# Minibinder variants against the Frondihabitans MmcQ-like protein

The target is the MmcQ-like protein from Frondihabitans.

Target sequence: MEQDAALDFCTNRPAAELKHPFGFETAVFTVRGKVFAIVPLDSDQASITLKCSPPDAEELVREHDAVTPGYHMNKRHWITVELDGSLPEGLEADLIDESYRLVIATLPKAQRPVA

Starting binder sequence: SIPIKELKANIKVNKKIIEFVEKEGISNKEIAKFIKKLIKENPLSKGMKDQLKEMAEGVLMAGDLKMKPYIKEGSKSLANDAKTMVKANQ

All structures and binding outcomes described here are computed predictions, not measurements.

Trial 1. The mutation E73K changes a glutamate in the binder's helix 4 that has no steady contact with the target. When introduced into the starting binder, it is predicted to improve binding greatly. K73 forms a salt bridge with target D42, while binder K66 loses its contact with target H72. The gain probably comes from placing a positive charge opposite an acidic residue, where there was a negative one. This variant becomes the working design.

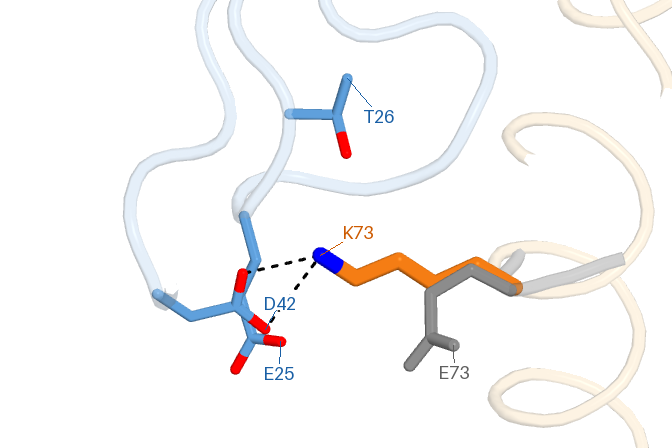
E73K near target E25, T26 and D42, with the old side chain in gray, the new one in orange and target residues in blue. In every panel, a dashed line is a polar contact in that particular model; the description keeps to bonds found in a majority of the models.

Trial 2. E54R and L65A are made together. Binder E54, in helix 3, rests against target P21, and L65, in the loop between helices 3 and 4, contacts target T49, M73 and W78. Given both mutations, the model expects diminished binding. R54 only grazes P21, A65 keeps just W78, and binder Y70 gains a contact with target T26. Lost leucine packing is a plausible cause, although the two effects cannot be separated.

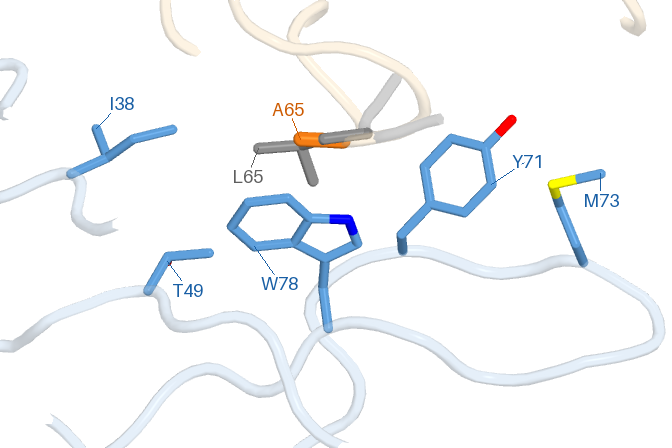
L65A with target I38, T49, Y71, M73 and W78.

Trial 3. The binder is altered by A62T, at a loop alanine that lightly brushes target V35 and W78. Its predicted grip on the target loosens. T62 makes fuller contact with V35, so added contact alone is no advantage here. A branched, partly polar side chain may fit poorly beside these nonpolar residues.

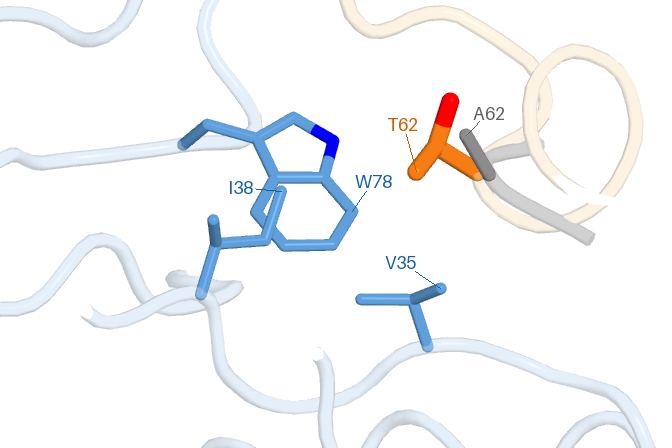
A62T with target V35, I38 and W78.

Trial 4. G63D replaces a binder loop glycine that makes no consistent target contact. Once it is introduced, the design is expected to bind more tightly. D63 only skims target K34 and M73, but binder M61 now presses against target V35, and binder A62 against V35 and W78. Aspartate may steady the loop by being less flexible than glycine, and its charge may suit the nearby K34. G63D joins the working design.

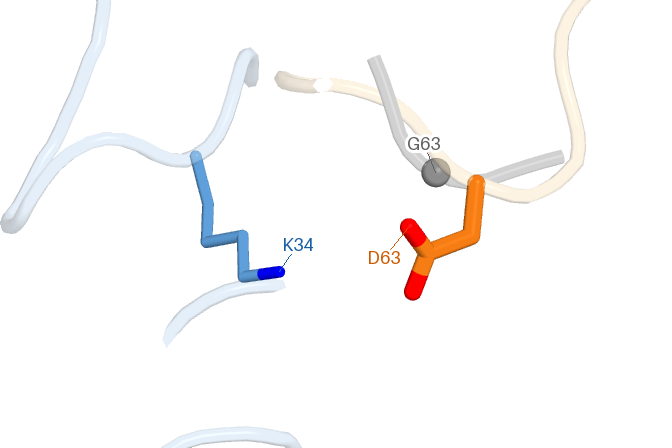
G63D beside target K34.

Trial 5. G74L adds a side chain at a glycine in binder helix 4 that is just within reach of target F22. In this variant, the modelled interaction is preserved at about the same strength. L74 lies against target F22 and G23, while binder A62 loses target W78. The gain and loss may offset each other, and the working design keeps G74.

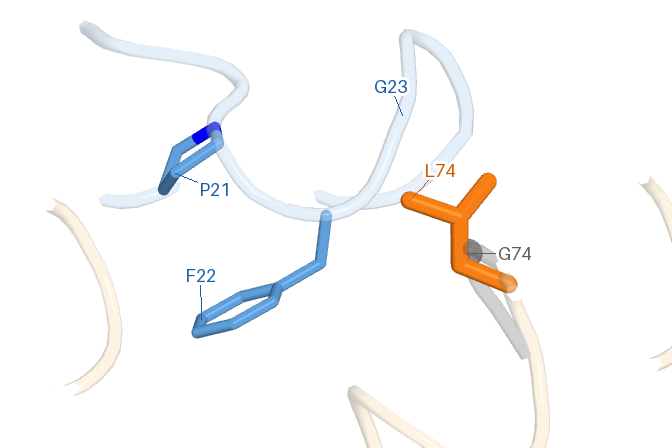
G74L with target P21, F22 and G23.

Trial 6. L65Y puts an aromatic ring in place of the binder's loop leucine, which touches target Y71 and W78 in the working design. Carrying it, the binder is severely impaired in predicted binding. Y65 retains both partners and adds target I38 and T49, and binder Y70 reaches target T26. However, the backbone hydrogen bonds from binder D64 to target M73 and from binder K66 to target Y71 disappear, as does the contact of binder A62 with W78. The larger ring seems to push the loop out of position.

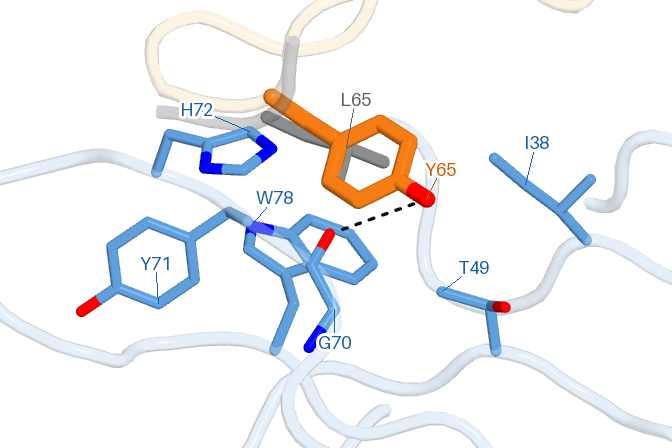
L65Y with target I38, T49, G70, Y71, H72 and W78.

Trial 7. D64M replaces a binder loop aspartate that forms a salt bridge with target K51, hydrogen bonds with target H77 and W78, and a backbone hydrogen bond with target M73. It also leans on W78. When introduced into this binder, the mutation is predicted to impair binding greatly. M64 keeps the backbone bond and touches H77, but the other polar links are gone. Binder D63 gains a backbone hydrogen bond to W78 and binder K66 meets target H72, while binder M61 and L65 lose packing against target V35 and Y71, respectively. Methionine apparently cannot stand in for a carboxylate at this polar site.

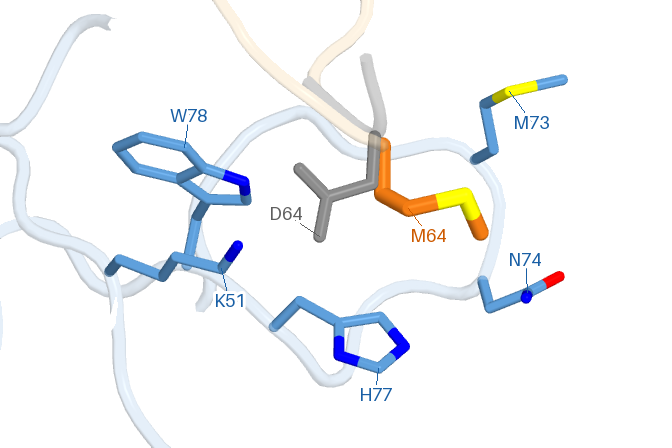
D64M with target K51, M73, N74, H77 and W78.

Trial 8. A62I enlarges the binder's loop alanine, which now sits against target V35 and W78. Given this mutation, the model expects greatly diminished binding. I62 touches the same residues, so the contacts do not explain the drop. Together with A62T, the result suggests that there is too little room for a side chain that branches close to the backbone.

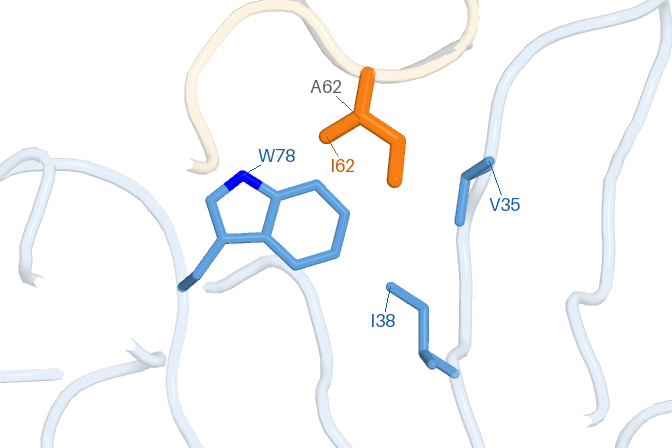
A62I with target V35, I38 and W78.

Trial 9. The binder is altered by N28F and I71L. Its N28, in helix 2, grazes target M73, and its I71, in helix 4, rests on target F22. The predicted grip loosens sharply. F28 has no steady target contact, and L71 still meets F22. In the binder loop, A62 loses target W78, L65 loses target Y71, and D64 loses its backbone bond to M73. Either mutation could be unsettling the loop.

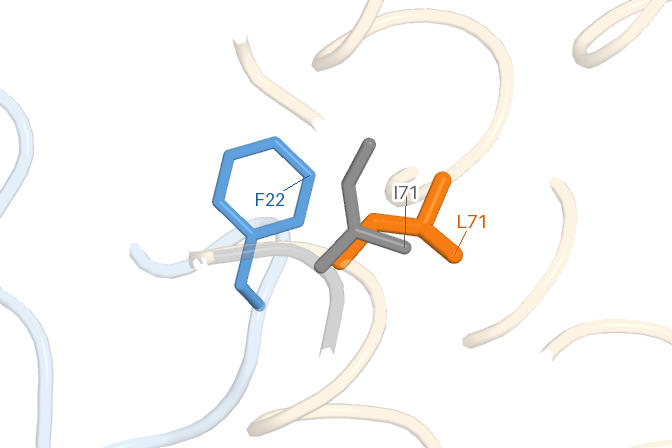
I71L beside target F22.

Trial 10. Y70Q removes a ring in binder helix 4 that lies against target F22 and I38. Once it is introduced, the design becomes a weaker binder in the prediction. Q70 keeps F22 but not I38. Binder K66 gains target H72, and binder L65 loses target Y71. A flexible, polar glutamine probably covers this hydrophobic patch less well than tyrosine does.

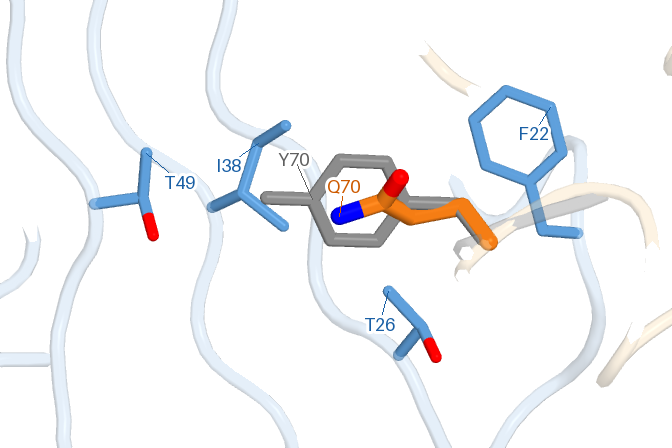
Y70Q with target F22, T26, I38 and T49.

Trial 11. M55I changes a methionine in binder helix 3 that contacts target F22. In this variant, the computed interaction is greatly weakened. I55 still touches F22, and the only contact lost is between binder A62 and target W78, which hardly explains so large a change. The stiffer, branched isoleucine may fit poorly among the side chains that surround F22 in this design.

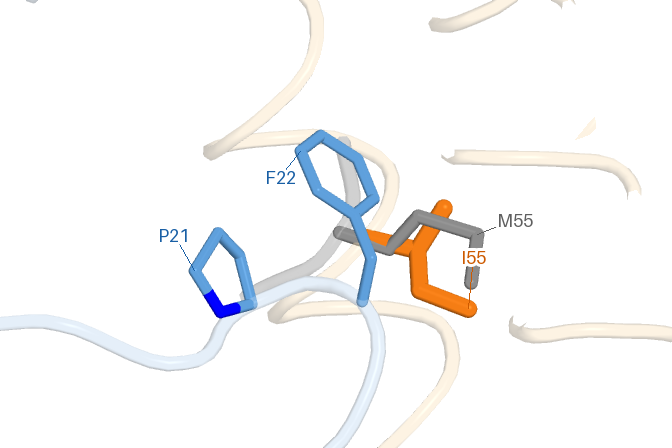
M55I with target P21 and F22.

Trial 12. N28L replaces the binder's helix 2 asparagine, which has only a glancing contact with target M73. Carrying it, the binder is predicted to bind far less well than the working design. L28 makes no steady target contact. Binder D64 touches target K75 but loses its salt bridge to target K51 and its backbone bond to M73, and binder L65 loses target Y71. N28 may therefore support the loop indirectly. Because a change here can be costly on its own, the outcome of trial 9 cannot be assigned to I71L.

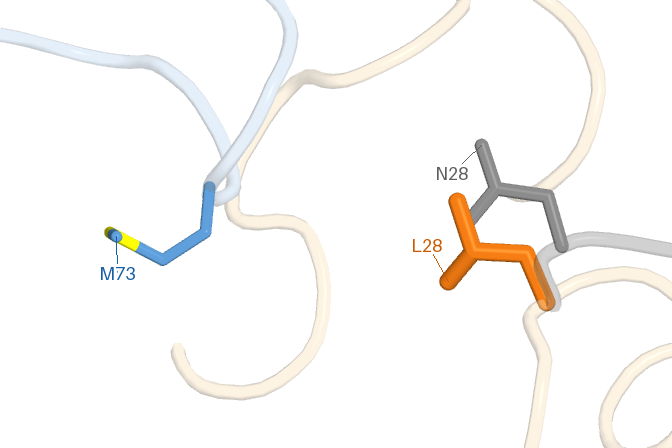
N28L beside target M73.

Trial 13. Y70T and G74I both fall in binder helix 4, where Y70 contacts target F22 and I38 and G74 lies at the edge of F22. When introduced together, they are predicted to impair binding greatly. The model cannot place this variant on the target with confidence, so its contacts are unknown. Losing the tyrosine ring would be consistent with trial 10, but G74I may also contribute.

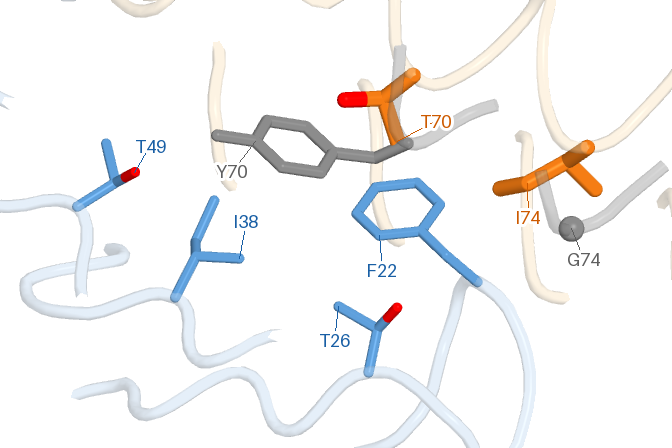
Y70T and G74I with target F22, T26, I38 and T49.

Trial 14. K66D is paired with I71V. Binder K66, in the loop, touches target Y71 and M73 and shares a backbone hydrogen bond with that tyrosine, while binder I71 contacts target F22. Given these mutations, the model expects improved binding. D66 rests against target H72 instead, and V71 stays on F22. Binder D64 loses its backbone bond to M73 and binder L65 loses target Y71, so those contacts appear dispensable. Aspartate may suit the histidine's surroundings, or valine may fit more easily beside F22, but neither is tested alone. Both mutations enter the working design.

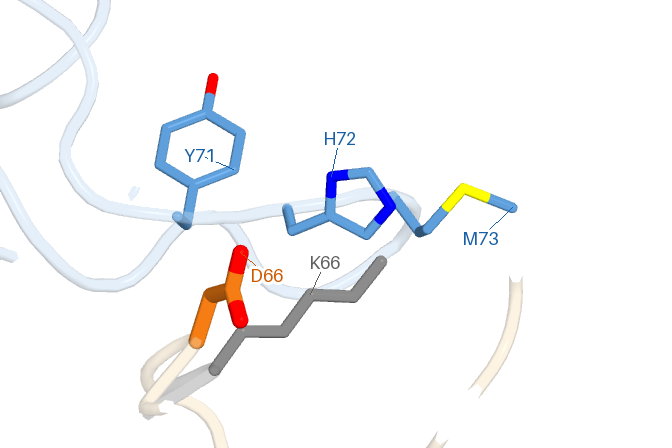
K66D with target Y71, H72 and M73.

Trial 15. The binder is altered by L65A and K73V. Its L65 now contacts target T49 and W78, and its K73 forms the salt bridge with target D42. The modelled grip loosens. A65 retains only W78 and V73 has no steady partner, although binder M67 gains target I38. Both the reduced packing and the missing salt bridge probably matter, in unknown proportions.

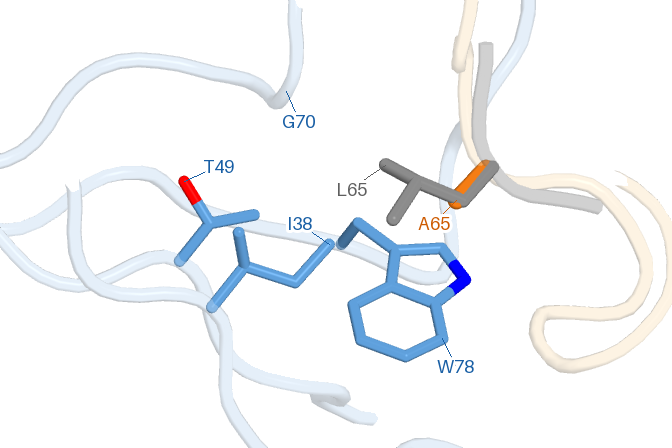
L65A with target I38, T49, G70 and W78.

Trial 16. D64L replaces the binder's loop aspartate, which in the current working design lies against target K75 and W78 and hydrogen bonds to target H77 and W78. Once it is introduced, the design is expected to be a far weaker binder. No reliable bound arrangement emerges, so new contacts cannot be described. As with D64M, the likely cause is a nonpolar side chain that cannot make the aspartate's hydrogen bonds.

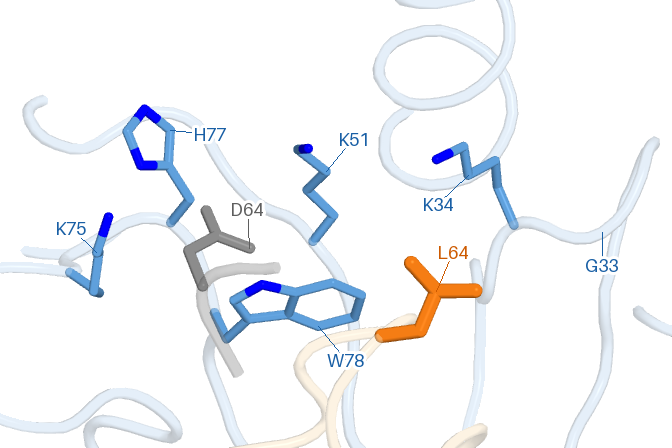
D64L, laid onto the earlier design's pose, with target G33, K34, K51, K75, H77 and W78.

Trial 17. L65V shortens the binder's loop leucine, which sits against target T49 and W78. In this variant, the predicted interaction is weakened. V65 keeps W78 and trades T49 for target I38, which binder M67 also reaches. Alongside the tyrosine variant and the two that contain alanine here, this suggests that leucine's length and shape best match the site.

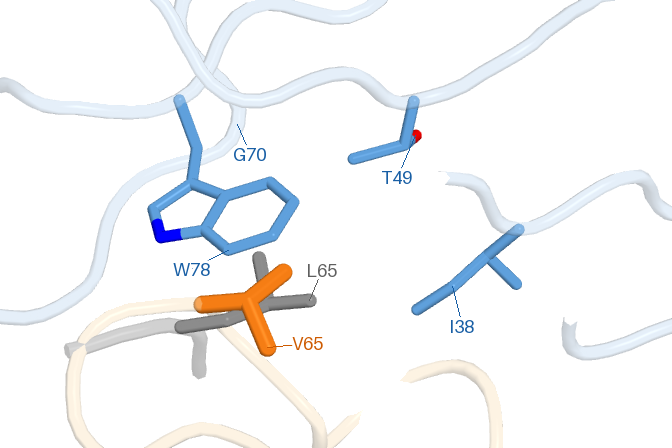
L65V with target I38, T49, G70 and W78.

Trial 18. M55I is made again, now in a binder containing D66 and V71, where M55 still contacts target F22. Carrying it, the binder is about unchanged in predicted binding relative to the working design. I55 keeps F22, while binder Q51 loses its hydrogen bond to the backbone of target P21. The contacts do not explain the contrast with trial 11, although the smaller V71, which also touches F22, may leave more room for isoleucine. The working design keeps M55.

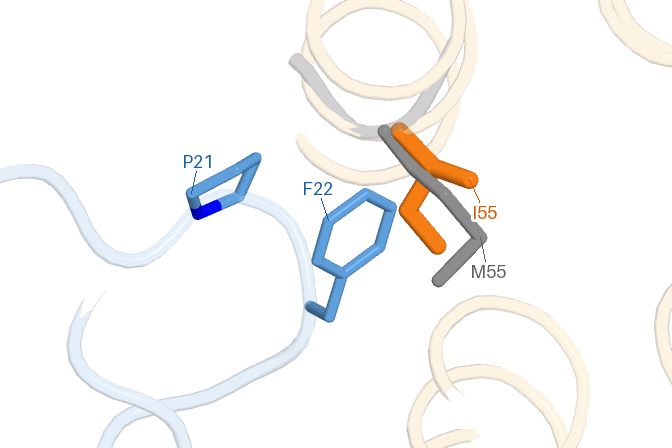
M55I with target P21 and F22.

The best design overall is the one from trial 14, which carries G63D, K66D, I71V and E73K. It is predicted to bind far better than the starting binder, and its interface is modelled with confidence.

Final binder sequence: SIPIKELKANIKVNKKIIEFVEKEGISNKEIAKFIKKLIKENPLSKGMKDQLKEMAEGVLMADDLDMKPYVKKGSKSLANDAKTMVKANQ

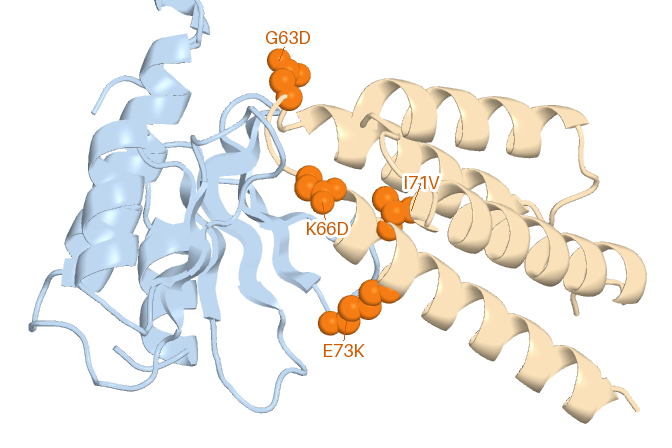
The final complex, with the target in pale blue, the binder in pale orange and the side chains that differ from the start as orange spheres.

The predictions favor a binder that surrounds target F22 with hydrophobic side chains, here M55 and V59 from helix 3 and M67, Y70 and V71 from helix 4. Tyrosine suits binder position 70, where it also covers target I38 and hydrogen bonds to target T49. Beside this cluster, binder Q51 bonds to the backbone of target P21. Lysine at binder position 73, paired with target D42, gives the largest predicted gain.

The binder's loop carries most of the remaining interface. Just before it, M61 touches target K19 and makes a backbone hydrogen bond with target V35. Within the loop, the predictions favor a small alanine at 62, aspartate over glycine at 63, aspartate at 64 to bond with target H77 and W78, and leucine at 65 against target T49 and W78. Aspartate at 66 is supported only in combination with valine at 71.

The binder changes that the predictions disfavor are nonpolar residues at 64, branched residues at 62, a larger or smaller replacement for L65, loss of the ring at 70, and bulky hydrophobic replacements for N28, even though that residue hardly reaches the target. Leucine at 74 brings no clear benefit, and isoleucine at 55 is neutral or very costly depending on the rest of the sequence.